# Exploring a minibinder for CMP deaminase

The target is a bacterial CMP deaminase.

Target sequence: MSKWHQRYIDLAHTVASWSKDPSTKVGAVIVSPNREVLSTGYNGFPRGMIDRPDWYADREFKHKHVVHAEANAILNAARYGVRLQGCTLYVTHPPCPSCARTIAQAGIEFVVYDIPTDEGFKERWPLQTMKEAFTLYNLQTSELTPLSL

Starting binder sequence: DDDDDDDSAERQLNMRLAIEAVDLFRDKLREAGVSEGEARRRMREFWQRIAAALPSDNPAAELLAIISEVLS

Here is the predicted structure of the unmutated complex.
Amino acid sequence: MSKWHQRYIDLAHTVASWSKDPSTKVGAVIVSPNREVLSTGYNGFPRGMIDRPDWYADREFKHKHVVHAEANAILNAARYGVRLQGCTLYVTHPPCPSCARTIAQAGIEFVVYDIPTDEGFKERWPLQTMKEAFTLYNLQTSELTPLSL
Amino acid sequence: DDDDDDDSAERQLNMRLAIEAVDLFRDKLREAGVSEGEARRRMREFWQRIAAALPSDNPAAELLAIISEVLS
């Protein structure tokens, strides 16, 4: 595994720390083929929406209105006219099928994702179904393998 | 008047410093031989520390100070 994959996943975790979501903090970093960071994003309510803690605590409300980190990173690039063709997206969580479709449509070629460490992740994320979607959408994906310390 | 090239270079430098700081901290945890669970806890705390430095008034100075601390 490339040492650079760990480095950019660590940066995605750093970006995730900006999220106002108290339970699920997701970060994403988009990197050019020449290793420049082109965009970042973290999960949160849309721009202009108040970040009320009680709205983040209400799971149904949050899931309806939150924008995923992957989408925010792509849309930040779009706001500044930055092309994403051939880039790599690094994200702290496996992208859901909806985000995977958005990633593919943005022209991003490679996705590297980490696996959350909390005990409930496997029950909440159908990872095998997500991997099947990645294959259907022709995304080249890599799961970050934890490095021994 | 486009001085965005200087701002872009500064942003890339700060990203490189953040990457270096985290990489060095991970190496120090590996050298110390802490458990996997303790390493993950300390990495989360360190990510938060780096995340606080990036939007500061002088990110490069803060990140270099953090790097010096990790190496000491």

Every structure and every effect on binding described here comes from a model's predictions, not from measurement.

## 1. R26Y

What happens when tyrosine replaces Arg26 in the binder's first helix? Predicted binding is much weaker, so the starting binder remains the parent sequence, on which the next design is built. Arg26 forms a salt bridge with target Asp10 and lies against target Gln6 and Leu149. With tyrosine, the model cannot place the binder reliably, perhaps because a neutral ring cannot replace that charge pair.

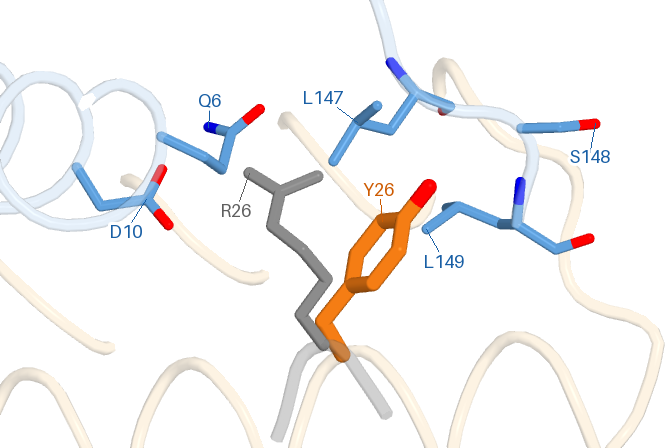
R26Y is overlaid on the parent's pose near target Gln6, Asp10 and Leu149, with the old side chain gray, the new one orange and target residues blue. The close-ups each come from a single predicted structure, whose polar contacts are dashed; only those that persist from model to model count as bonds in the text.

## 2. A18L

How does leucine fare in place of Ala18, also in the first helix? The calculation strongly disfavors it, and alanine stays. Ala18 only grazes target Leu11, and the leucine design has no dependable binding arrangement. There may be too little room here for a larger side chain.

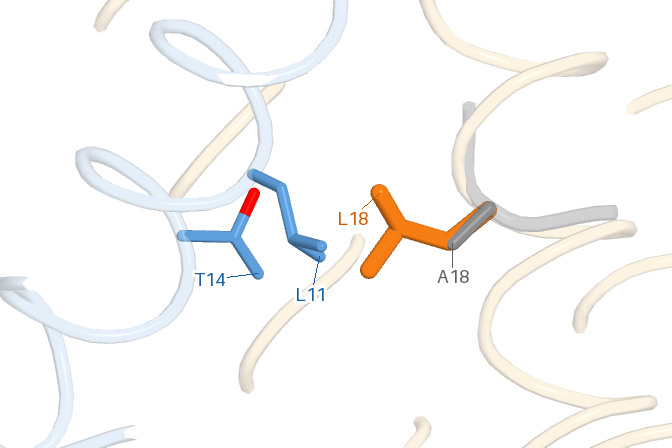
A18L is shown beside target Leu11 and Thr14.

## 3. V22L

What if leucine replaces Val22, one helical turn along? Predicted affinity increases, and V22L enters the parent sequence. Valine rests against target Asp10, while leucine also reaches target Leu11, a plausible hydrophobic gain. Elsewhere, binder Trp47 gains a hydrogen bond to target Asp10, and binder Gln12 loses its contact with target Glu36.

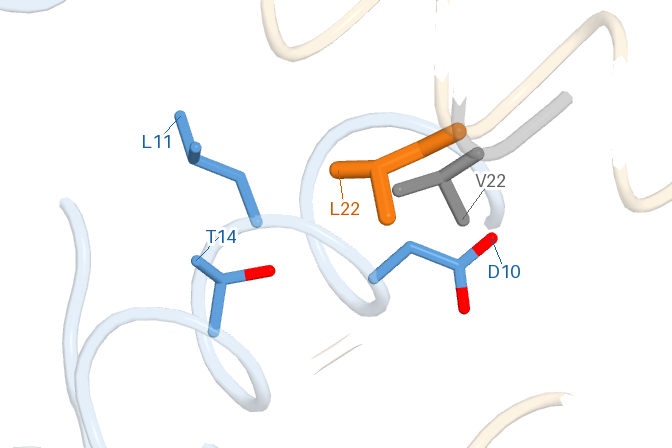
V22L appears with target Asp10, Leu11 and Thr14.

## 4. A51D

How does the second helix respond to aspartate in place of Ala51? By the model, this design is far less likely to bind, and it is dropped. Ala51 nestles against target Thr14 and Trp18, with a backbone hydrogen bond to the latter. Aspartate leaves the binder's placement uncertain, probably because this snug site suits neither extra bulk nor a buried charge.

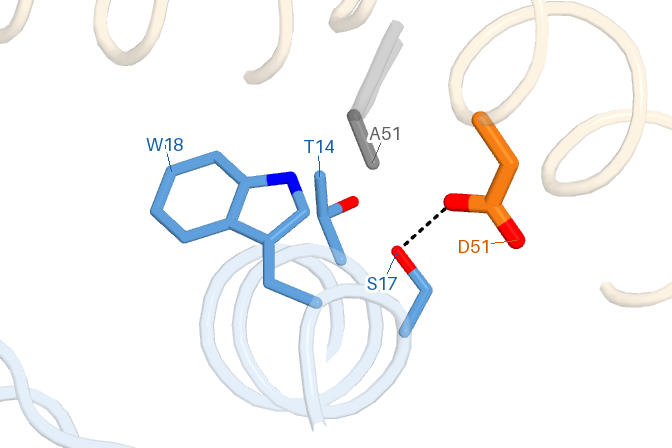
A51D is drawn with target Thr14, Ser17 and Trp18.

## 5. P55R

What does arginine do in place of Pro55, further along the second helix? Predicted binding is stronger, and P55R is carried forward. Proline only brushes target Trp18, whereas arginine lies against it and hydrogen bonds to target Tyr42. A long, flexible side chain may cover the aromatic ring better, and removing proline may also ease the helix.

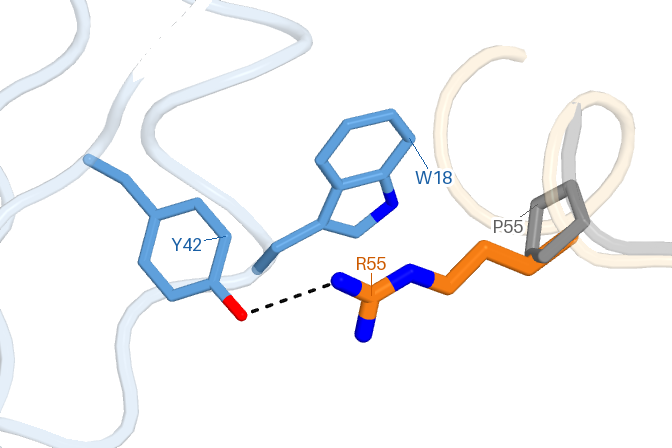
P55R is shown with target Trp18 and Tyr42.

## 6. R26L

How does leucine compare with the binder's Arg26? It is expected to hurt greatly, so arginine stays. The model finds no convincing complex to replace the one in which Arg26 meets target Gln6, Asp10 and Leu149. Leucine and tyrosine both offer nonpolar surface without charge, which suggests that the salt bridge to Asp10 matters.

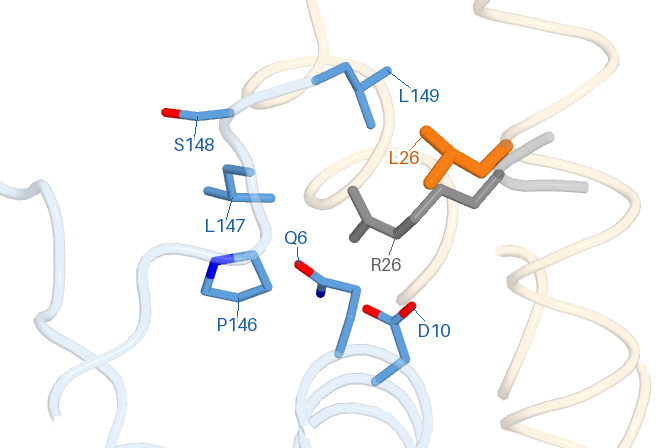
R26L is overlaid on the parent's pose near target Gln6, Asp10 and Leu149.

## 7. R55Q

What follows if the binder's new Arg55 becomes glutamine? Predicted affinity hardly changes, and the parent sequence keeps arginine. Glutamine still lies against target Trp18 but lacks the hydrogen bond to target Tyr42. That bond therefore seems dispensable, leaving ring contact or the removal of proline as likelier sources of the earlier gain.

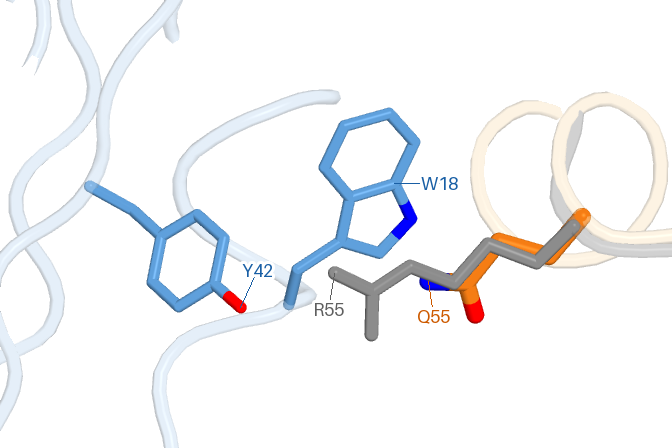
R55Q appears beside target Trp18 and Tyr42.

## 8. I19V+W47Y+Q48E

What comes of combining I19V in the first helix with W47Y+Q48E in the second? The calculation favors this design, which becomes the parent sequence. Val19 keeps isoleucine's contacts with target Arg7, Tyr8 and Leu11. Tyr47, like tryptophan, hydrogen bonds to target Asp10 and meets target His13, but it also rests against Asp10 and target Thr14. Glu48, like glutamine, only skims target Ser17. The tyrosine's fit is a possible explanation, but no substitution is tested alone, so none can take the credit.

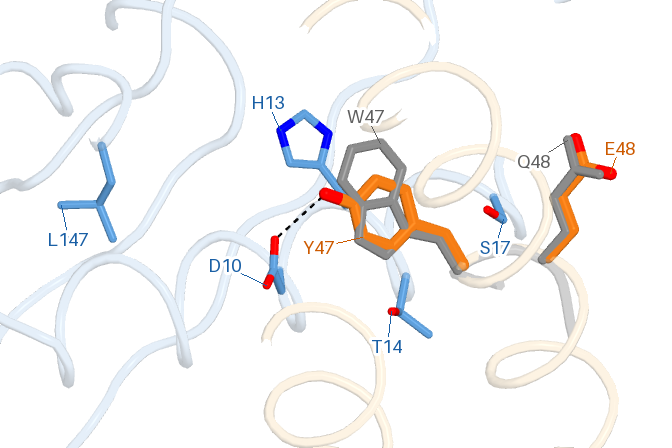
W47Y+Q48E is shown with target Asp10, His13, Thr14 and Ser17.

## 9. R30K

Does it matter if lysine replaces Arg30 in the first helix? Predicted binding stays about the same, and arginine is retained. Both side chains lean on target Leu149, so their hydrocarbon stems may matter more than the shape of their charged tips.

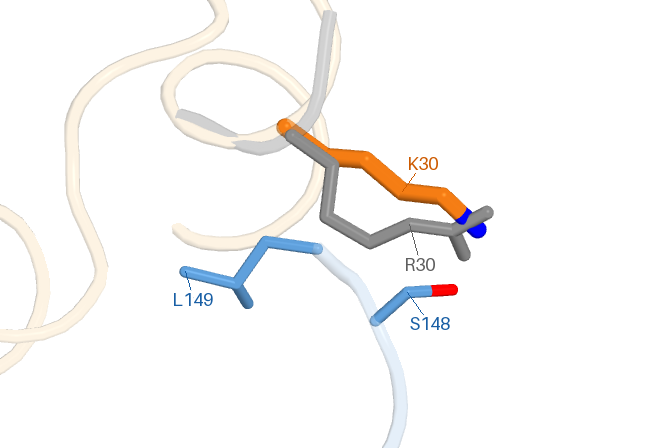
R30K is drawn near target Ser148 and Leu149.

## 10. R11K

What about the same exchange at Arg11, early in that helix? The model rates it about level with the parent sequence, which stands. Arg11 hydrogen bonds to the backbone of target Val37, while lysine makes no lasting target contact. This bond apparently contributes little.

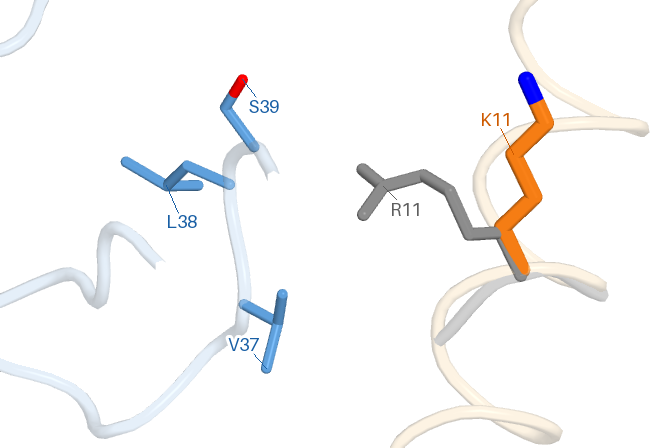
R11K appears with target Val37, Leu38 and Ser39.

## 11. Q12F+D27E+M43L

How does Q12F+D27E in the first helix fare alongside M43L in the second? Predicted affinity decreases, and none is kept. Gln12 hydrogen bonds to the backbone of target Val37, whereas phenylalanine only grazes target Glu36, Val37 and Leu38. Binder position 27 has no stable target contact either way, and position 43 stays in marginal contact with target Asp10. Binder Arg40 also loses its contact with target Thr117. Either lost interaction could contribute, but the substitutions cannot be separated in this design.

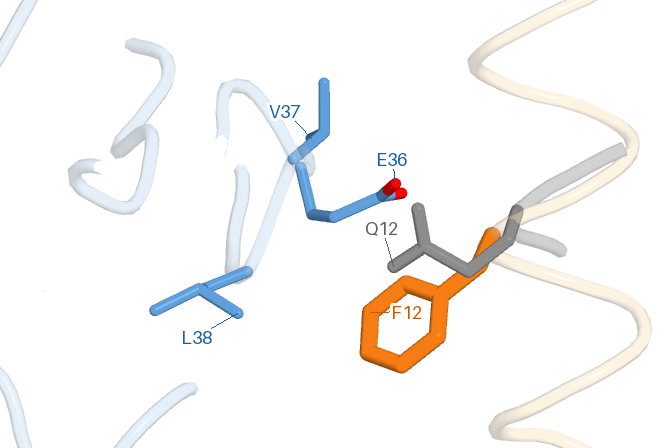
Q12F is shown beside target Glu36, Val37 and Leu38.

## 12. L54R

What is the effect of arginine in place of Leu54 in the second helix? It is expected to hurt binding, so leucine remains. Both residues lie against target Trp18, and binder Leu22 even gains a contact with target Thr14, so the contacts do not explain the result. One possibility is the cost of partly burying a charge.

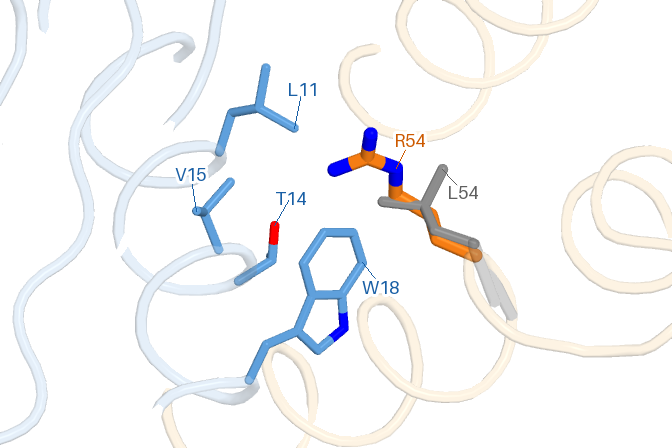
L54R is drawn with target Leu11, Thr14, Val15 and Trp18.

## 13. D23A

What happens when Asp23 in the first helix is shortened to alanine? Predicted affinity is essentially unchanged, and the parent sequence stays. Alanine still touches target Arg7 but gives up aspartate's salt bridge with it. That charge pair may gain little over leaving both partners in water.

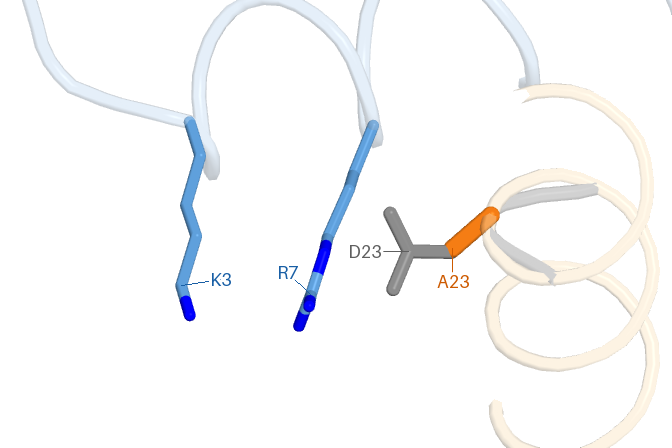
D23A appears near target Lys3 and Arg7.

## 14. D27E+R30K+I50V

How does the binder take D27E+R30K in its first helix with I50V in its second? The calculation shows no clear preference, and nothing is carried forward. Glu27, like aspartate, makes no persistent target contact. Lys30 preserves the contact with target Leu149, and Val50 rests on target Thr14 as isoleucine does. These conservative substitutions seem to do the same jobs as the originals.

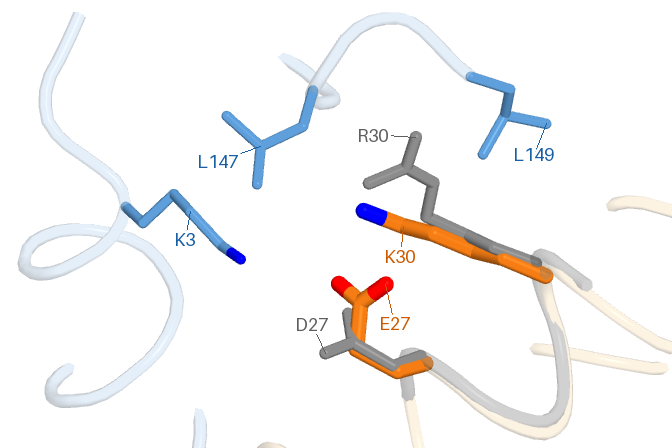
D27E+R30K is shown with target Lys3, Leu147 and Leu149.

## 15. F25Y

What does tyrosine do in place of Phe25 in the first helix? By the model, the design is about as likely to bind as before, and phenylalanine stays. Neither ring engages the target consistently, so the added hydroxyl presumably has no partner there.

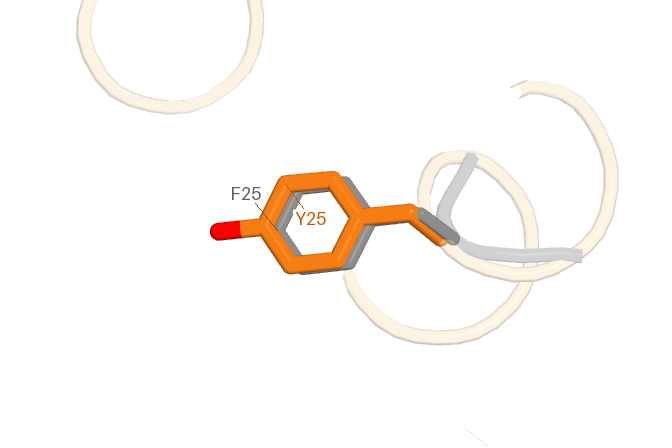
F25Y is shown with no target residue near enough to draw.

## 16. D23A+R30K+I50V

What results from joining D23A+R30K in the first helix with I50V in the second? Predicted binding is little changed, and the parent sequence is retained. The salt bridge to target Arg7 disappears again, but Ala23, Lys30 and Val50 still meet target Arg7, Leu149 and Thr14, respectively. These positions appear tolerant even when changed together.

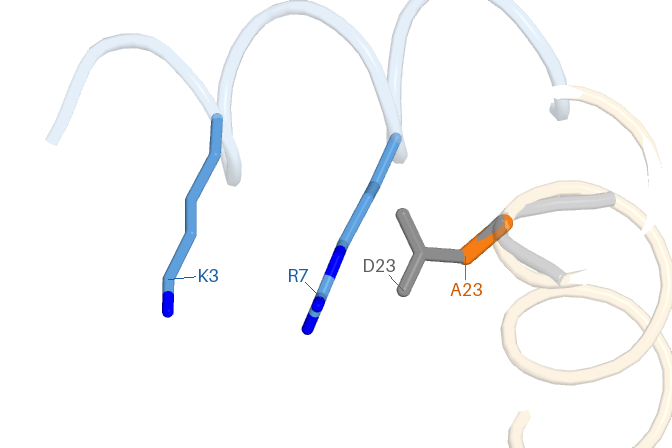
D23A is drawn beside target Lys3 and Arg7.

## What the target asks of a binder

The best design overall is design 8, which carries I19V+V22L+W47Y+Q48E+P55R. Its predicted binding is much stronger than that of the starting binder, and the model is confident in its interface.

Final binder sequence: DDDDDDDSAERQLNMRLAVEALDLFRDKLREAGVSEGEARRRMREFYERIAAALRSDNPAAELLAIISEVLS

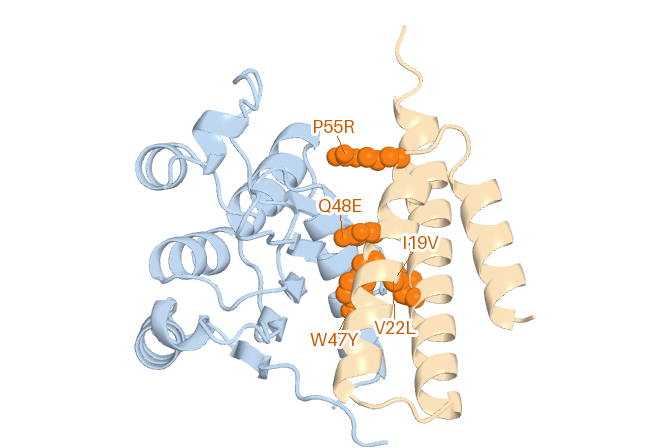
The whole final complex shows the target in pale blue and the binder in pale orange, with side chains that differ from the start as orange spheres.

The predictions favor two binder helices covering the target helix that runs through Arg7, Asp10, Leu11, Thr14 and Trp18. Around target Asp10, they favor arginine at binder position 26 for a salt bridge, with an aromatic hydrogen bond donor at position 47. Around target Leu11, the favored design places nonpolar side chains: Met15, Val19 and Leu22, which reaches further than valine does there. Around target Thr14 and Trp18, it uses an aliphatic residue at binder position 50, a small Ala51, a hydrophobic Leu54, and arginine or glutamine at position 55.

The calculation argues most strongly against tyrosine or leucine at binder position 26, leucine's bulk at 18 and aspartate at 51. It also disfavors arginine at 54 and the combination Q12F+D27E+M43L, while tolerating the substitutions tried at 11, 23, 25, 30 and 50. Polar contacts thus appear unequal: the predictions let the salt bridge to target Arg7 go, but favor keeping the one to target Asp10, with well-fitted nonpolar side chains along the same helix.